Recognition of BLOC-1 subunit 7 by a helical minibinder

The surface covered by the starting binder was one face of a long helix in biogenesis of lysosome-related organelles complex 1 (BLOC-1) subunit 7, from Apatococcus. A stripe of leucine, methionine, valine and isoleucine ran along it, bordered by polar and charged side chains. The binder, 74 residues long, laid two helices against this stripe. Every structure and every verdict on binding below was computed, not measured.

Target sequence: MSSSSEAPRWLASLDRLSPDSELEHMRSVQKSILSHLEETKTVLAQYDEASRELAEDSCQELLSQQKVLQALKRQLDLTYESLMRMRRKVKHLIASEEAHAETA

Starting binder sequence: MSSKKISKEELKKYLEASKDLEKAAEKQLEAAKELEEASSGNEEIRKKARELIVAIENILAIIEEVQSEIEAYL

A model of the two together, with the target as the first chain:
Amino acid sequence: MSSSSEAPRWLASLDRLSPDSELEHMRSVQKSILSHLEETKTVLAQYDEASRELAEDSCQELLSQQKVLQALKRQLDLTYESLMRMRRKVKHLIASEEAHAETA
Amino acid sequence: MSSKKISKEELKKYLEASKDLEKAAEKQLEAAKELEEASSGNEEIRKKARELIVAIENILAIIEEVQSEIEAYL
């Protein structure tokens, strides 16, 4: 049981959060994504021609980073869905305000 | 207080959060592009970096749309 396998479960619960907690959760998700992207870049930068003789260890590390990138893509897709819901809420609030102003 | 004031306060909250999300997404986009360039020797990682770039660009597009709608209303 690793921390990378836990990321999908916390992403699945994003839809049940309140608006304020939902926004803070999205901020946390984005910070985590940036951190993992920087880590993957660092791992790749450590790779060089001399490391090809030790390729088995480097290959396993790169395969692990591929799985992290796949999980990040899923996190981004869920973030996109949350942003689409926010857009609908914003459009609803604006339409409600325009209807209210017209009757006032 | 009326629902009109509550709705404007909620819209301002979304606008402030969207600015933070936009800054983070812009940094993510730069990092993903740097990862794509750094991954020339590993095509699978390069392909996944390209997928992340597209996803982040879609996120930025919807954030900018939301910001534009709120700012035009406020």

The binder's second helix set L52, I56, I59, I62, I63, V66 and I70 along the target from L72 to V90, while binder E65 formed a salt bridge with target R87. From the first helix, L11 and Y14 covered the patch around target V90 and L93. Binder S7 and Y73 both made hydrogen bonds to target E97. Each variant was made from the parent sequence, meaning the best binder so far, and compared with it.

1. E16G, E51D, E65R and Y73F — predicted call: worse. The variant could not be placed reliably on the target, so only the old contacts offered clues. E65R put a positive charge where a glutamate had paired with target R87, and Y73F removed the hydroxyl that could bond to target E97. Glycine may also have loosened the first helix. No single mutation could be blamed.

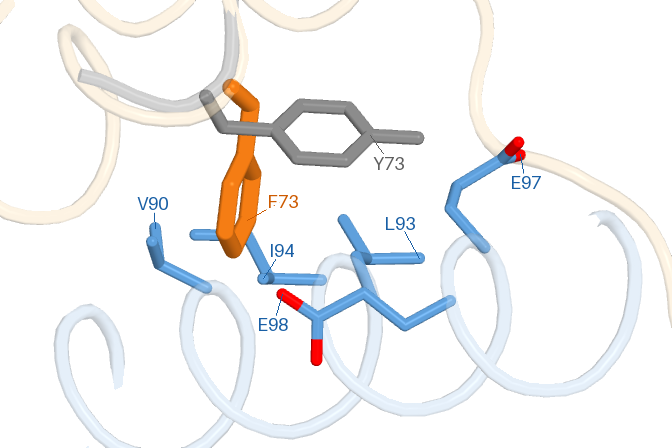
Y73F, overlaid on the parent's pose near target I94 and E97, with the old side chain gray, the new one orange and target residues blue. Only one of the repeated predictions is pictured each time, with dashes for its possible hydrogen bonds; the discussion ignores those that don't recur across predictions.

2. Relative to the parent sequence, S7A, Y14F, L35A and Y73Q greatly weakened the predicted association. No dependable model of the complex emerged. Both hydroxyl-bearing partners of target E97 had been replaced, and the leucine resting on target L69 had been shortened. Disturbing both ends of the interface together may have been too costly.

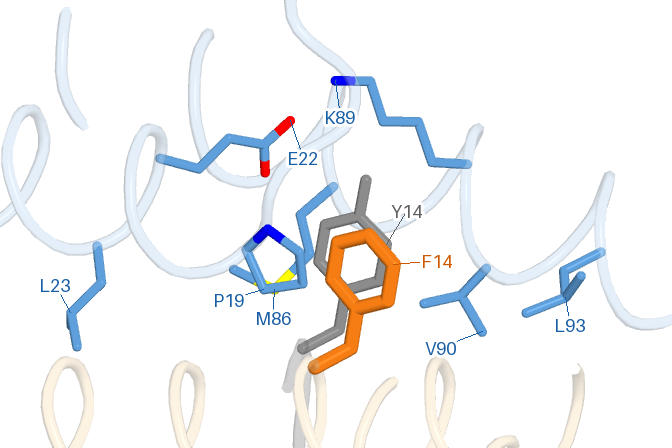
Y14F among target M86, K89, V90 and L93.

3. Within the binder, S3R, S7R, L52I and E69Q left the predicted affinity about the same. Binder R7 formed a salt bridge with target E97 and a hydrogen bond with S96. Binder I52 kept target L76 while trading L72 and K73 for L69, and binder Q69 stayed against target K91. These exchanges apparently balanced, and none was kept.

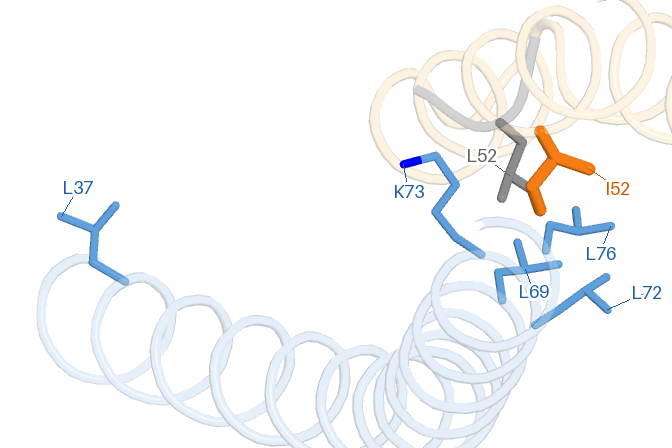
L52I beside target L69, L72, K73 and L76.

4. The binder was changed by K4E, E10L, E69I and I70L. What followed for predicted binding was impairment, with no well-defined placement. K4E brought a negative charge near target E97, a plausible source of repulsion. The other mutations altered side chains that had rested on target L93, K91 and V90, respectively, and could also have contributed.

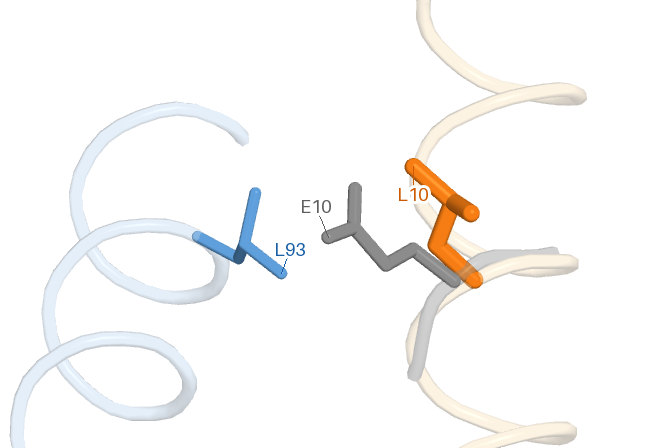
E10L, overlaid on the parent's pose beside target L93.

5. E34Y — predicted call: far better. Neither the glutamate nor the tyrosine at this first-helix position held a persistent contact with the target, so local contacts did not explain the gain. Elsewhere, binder L21 settled against target S82 and L83, and binder Y14 reached target K89, while binder K48 and A55 lost some packing. The effect may have been an indirect adjustment of how the helices sat. This variant became the parent sequence.

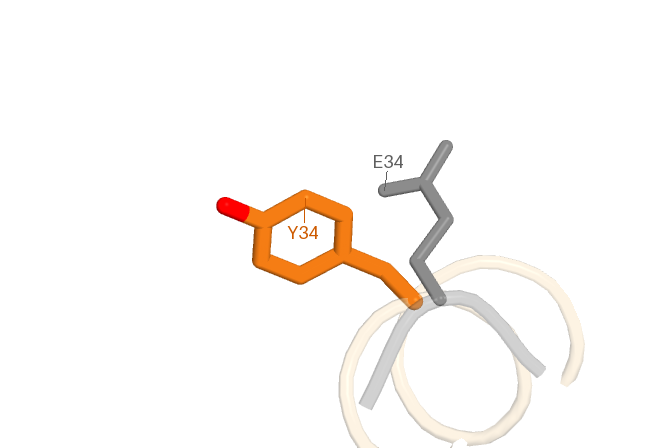
E34Y, with the earlier binder superimposed and no target residue near enough to draw.

6. Relative to the new parent, Q28L did not appreciably alter the modelled association. The glutamine, on the first helix, had lain against target L72 and Q75 and made a hydrogen bond to T79, whereas leucine retained only Q75. That hydrogen bond therefore seemed dispensable, perhaps because removing an amide from water costs about as much as the bond returns. The parent was retained.

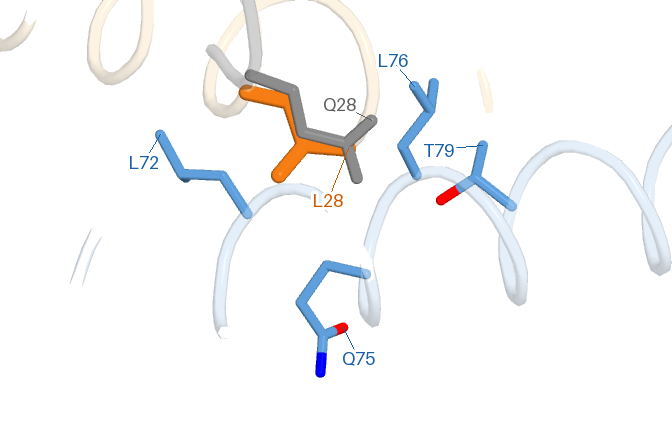
Q28L with target L72, Q75, L76 and T79.

7. Near the end of the binder's first helix, A38K left the expected affinity essentially unchanged. Alanine and lysine both made a backbone hydrogen bond with target Q65. A main-chain interaction can survive a change of side chain, which probably explained the tolerance. The mutation was not adopted.

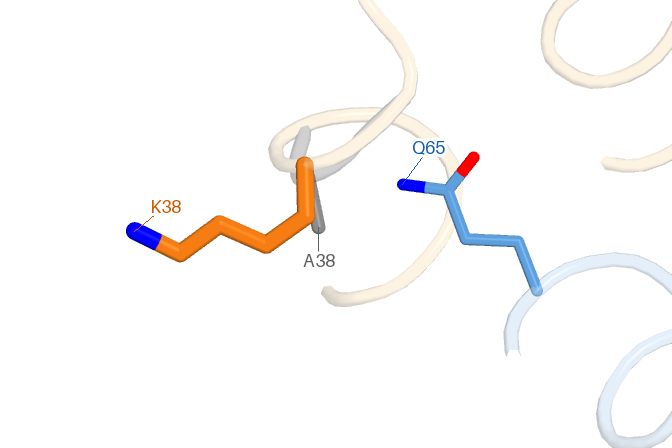
A38K next to target Q65.

8. The binder was changed by K4R, Y14L, Q28L and A38K, with no net effect on predicted binding. Binder R4 gained a salt bridge to target E97, while the smaller L14 kept target K89 and V90 but lost M86 and L93. Binder L28 and K38 behaved as they had alone. The new charge pair may have offset the reduced packing, and the parent stood.

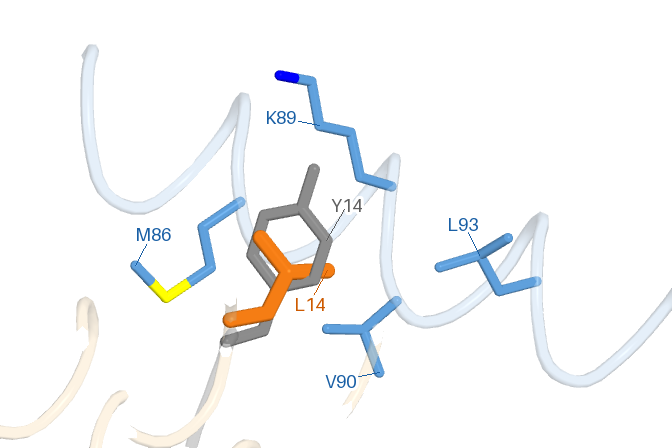
Y14L facing target M86, K89, V90 and L93.

9. K4R, S18L, L21Y and E69R — predicted call: far worse. The complex had no trustworthy geometry. In the parent, binder S18 touched target M86 and binder L21 fitted against target T79, S82 and L83, so enlarging both may have crowded the middle of the interface. E69R also replaced the acidic partner of target K91 with a like charge.

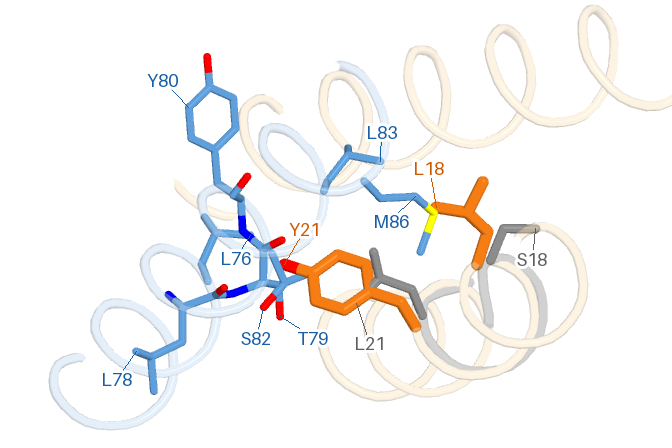
L21Y and S18L, overlaid on the parent's pose near target T79, S82, L83 and M86.

10. Relative to the parent sequence, S18E, L21K, Q28M and L52D sharply weakened the computed association, and the binder took a different pose. Binder E18 lay on target L83, binder K21 retained only target T79, and binder M28 met target L72 and L76. Binder D52 formed a salt bridge with target K73 but left L72. The likely cost was placing charges against the nonpolar stripe, where they would lose favorable contact with water.

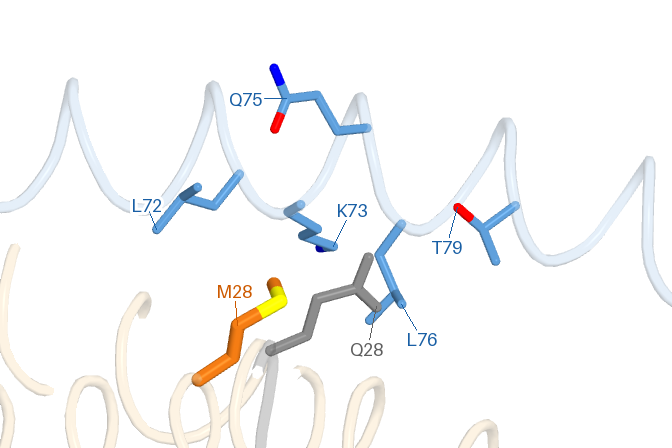
Q28M near target L72, Q75, L76 and T79.

11. Within the binder, Q28L, A49F, I63L and E69L decreased the predicted affinity. The pose shifted, bringing binder L28 to target T40 and K41 and binder F49 to target Y47 and L69. Binder L63 still met target L83, but E69L removed the salt bridge to target K91, and binder S7 and L11 parted from target E97 and V90, respectively. The bulky phenylalanine may have levered the binder aside, although its effect was not isolated.

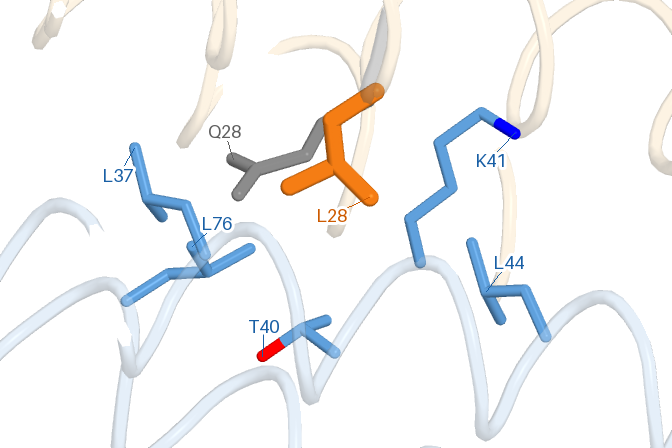
Q28L, with the earlier binder superimposed, near target L37, T40, K41 and L44.

12. The binder was changed by K4A, L11R, I45M and I59F. What followed was a large impairment of modelled binding. Binder L11 had nestled among target V90, L93 and I94, whereas arginine paired with target E97, from which binder Y73 disengaged. Binder M45 and F59 both widened their contacts, and salt bridges formed to target R87. These additions apparently could not make up for the lost hydrophobic anchor, though crowding by F59 was also possible.

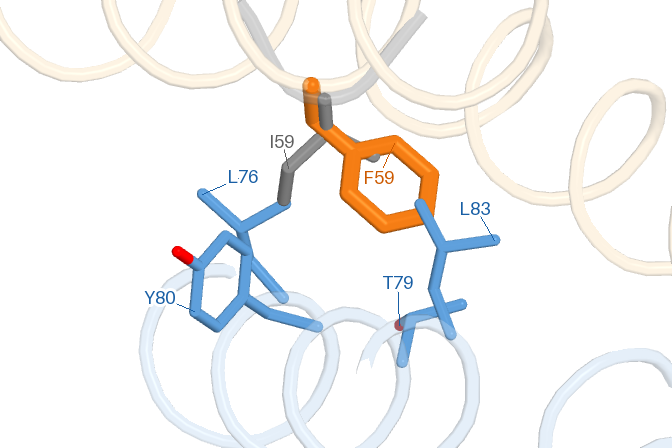
I59F, with the earlier binder superimposed, against target L76, T79, Y80 and L83.

13. S7V — predicted call: worse. Valine, near the start of the first helix, still touched target E97 but lost the hydrogen bond that serine had made. Arginine had been tolerated here in variant 3, so size alone was an unlikely cause. Valine branches close to the backbone, a shape that may have fitted too poorly to compensate for the missing bond.

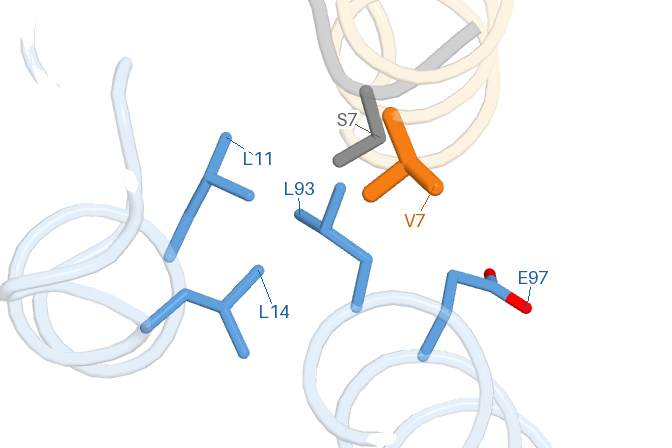
S7V, with the earlier binder superimposed, near target L11, L14, L93 and E97.

14. Relative to the parent sequence, S3Y, L11I, L35H and N42V greatly weakened the predicted association and left the binding mode unresolved. L35H put a polar ring where leucine had met target Q65 and L69, and L11I reshaped the side chain lying on target V90, L93 and I94. N42V altered a loop residue beside target L62, where valine may have restricted the turn. Their separate effects remained unknown.

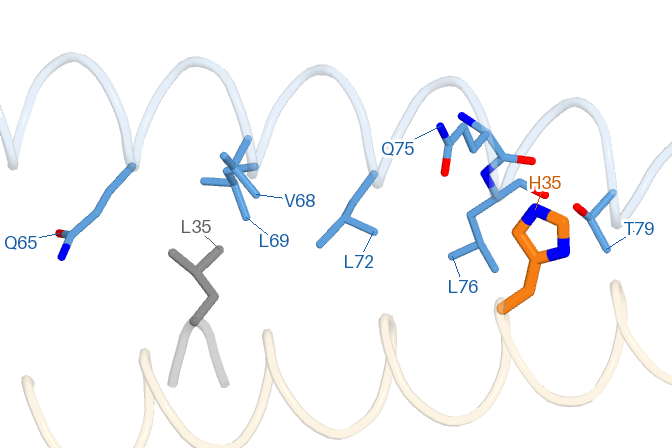
L35H, overlaid on the parent's pose near target Q65, V68, L69 and L72.

15. Within the binder, S7A, A24V, Q28L and I59V increased the predicted affinity. Binder A24 had lacked a lasting contact, but valine reached I33, L34 and L37 on another helix of the target. Binder L28 spanned the two target helices, touching L37, Q75 and L76. Binder A7 lay against target L93 and E97, while binder S3 took over the hydrogen bond to E97. The smaller V59 kept only target L83. Since Q28L alone had been neutral, the gain plausibly came from a joint hydrophobic patch with V24, though no variant isolated this. All four mutations joined E34Y in the parent sequence.

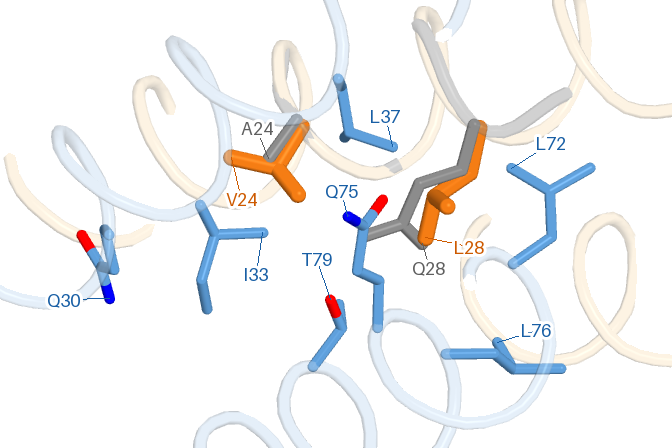
Q28L and A24V, with the earlier binder superimposed, among target I33, L37, Q75 and L76.

16. The binder was changed by K27Y, and predicted binding showed no net effect. The lysine, on the first helix, had touched target L34 and paired with E38, but it also sat near the like charge of target K41. Tyrosine rested on target L34 and K41. Losing an attraction and a repulsion together may have evened out, and lysine was retained.

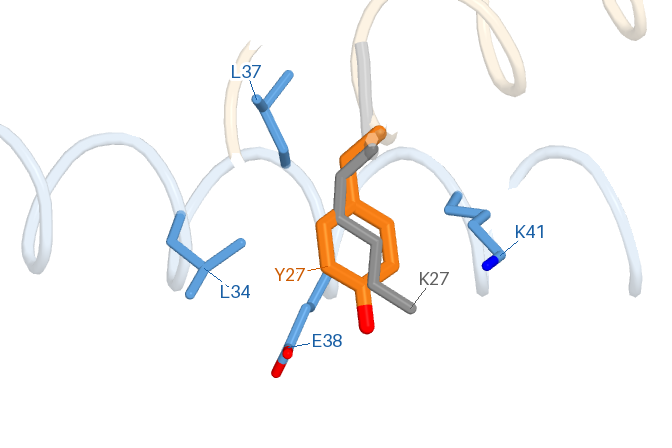
K27Y beside target L34, L37, E38 and K41.

17. E30Q — predicted call: no real difference. The glutamate had formed a salt bridge from the first helix to target K41, whereas glutamine found no regular partner. Salt bridges at the rim of an interface often contribute little because water competes for both charges, and that may have applied here. The parent was unchanged.

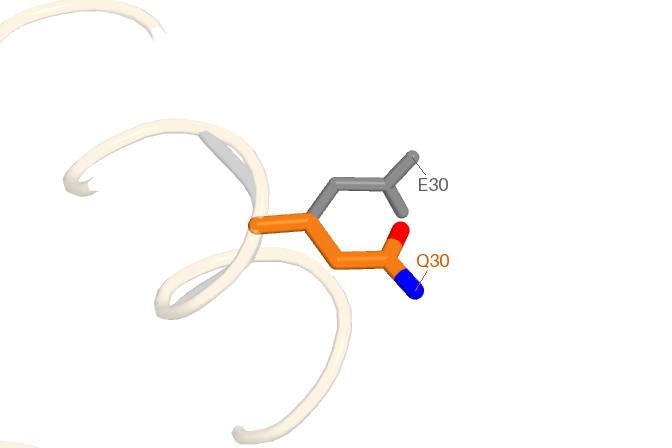
E30Q, with the earlier binder superimposed and no target residue near enough to draw.

18. Relative to the parent sequence, D20N, L21F, L35M and E69T left the modelled association much as it was. Binder N20 exchanged a salt bridge with target R27 for a hydrogen bond with Q30, and binder F21 added target M86 to the leucine's contacts. Binder M35 lost target L72. E69T gave up the salt bridge to target K91, while binder E65 paired with target R87. Gains and losses seemed to cancel, and the mutations were not carried forward.

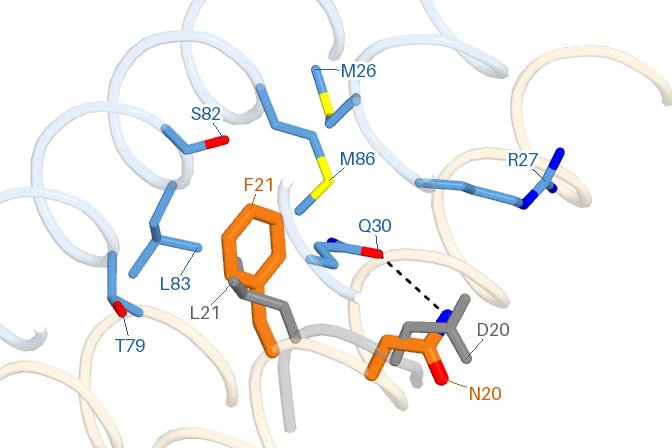
L21F and D20N near target R27, Q30, T79, S82, L83 and M86.

The best design overall was variant 15, which carried S7A, A24V, Q28L, E34Y and I59V and was predicted to bind far better than the starting binder.

Final binder sequence: MSSKKIAKEELKKYLEASKDLEKVAEKLLEAAKYLEEASSGNEEIRKKARELIVAIENVLAIIEEVQSEIEAYL

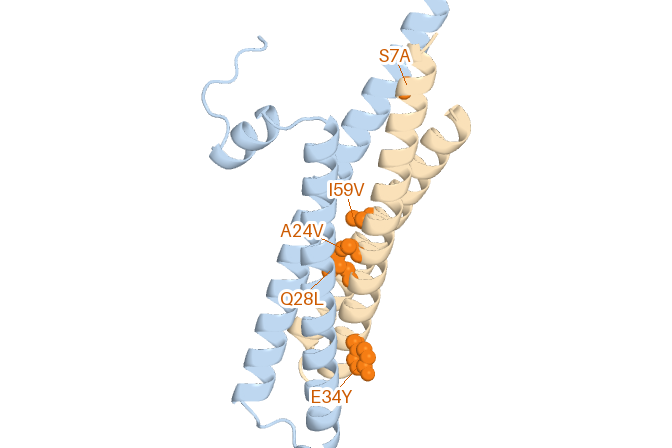
The whole final complex, with the target pale blue, the binder pale orange and side chains that differ from the start as orange spheres.

The predictions favored continuous hydrophobic cover of the target's long helix. Binder L35 and L52 covered target L69 and L72; binder L21, V59, I62 and I63 surrounded target L83; and binder L11, I70 and Y73 covered the region of target V90 and I94. The best model also engaged another target helix, with aliphatic side chains at binder positions 24 and 28 meeting target L37. Tyrosine at binder position 34 gave the only large predicted gain from a single mutation, and in the final model it lay against target L44 and D48.

The polar rim was more permissive, with binder positions 27, 30 and 38 each accepting a change of charge. Binder position 7 accommodated serine and, alongside other mutations, alanine or arginine, but valine was disfavored. On the less certain evidence of combined mutations, the predictions argued against charged or polar replacements at binder positions 11, 21, 35 and 52, against enlarging positions 18 and 21 together, and against like charges facing target R87, K91 or E97. They favored keeping nonpolar side chains on the stripe, even where a charged one could have made a new salt bridge.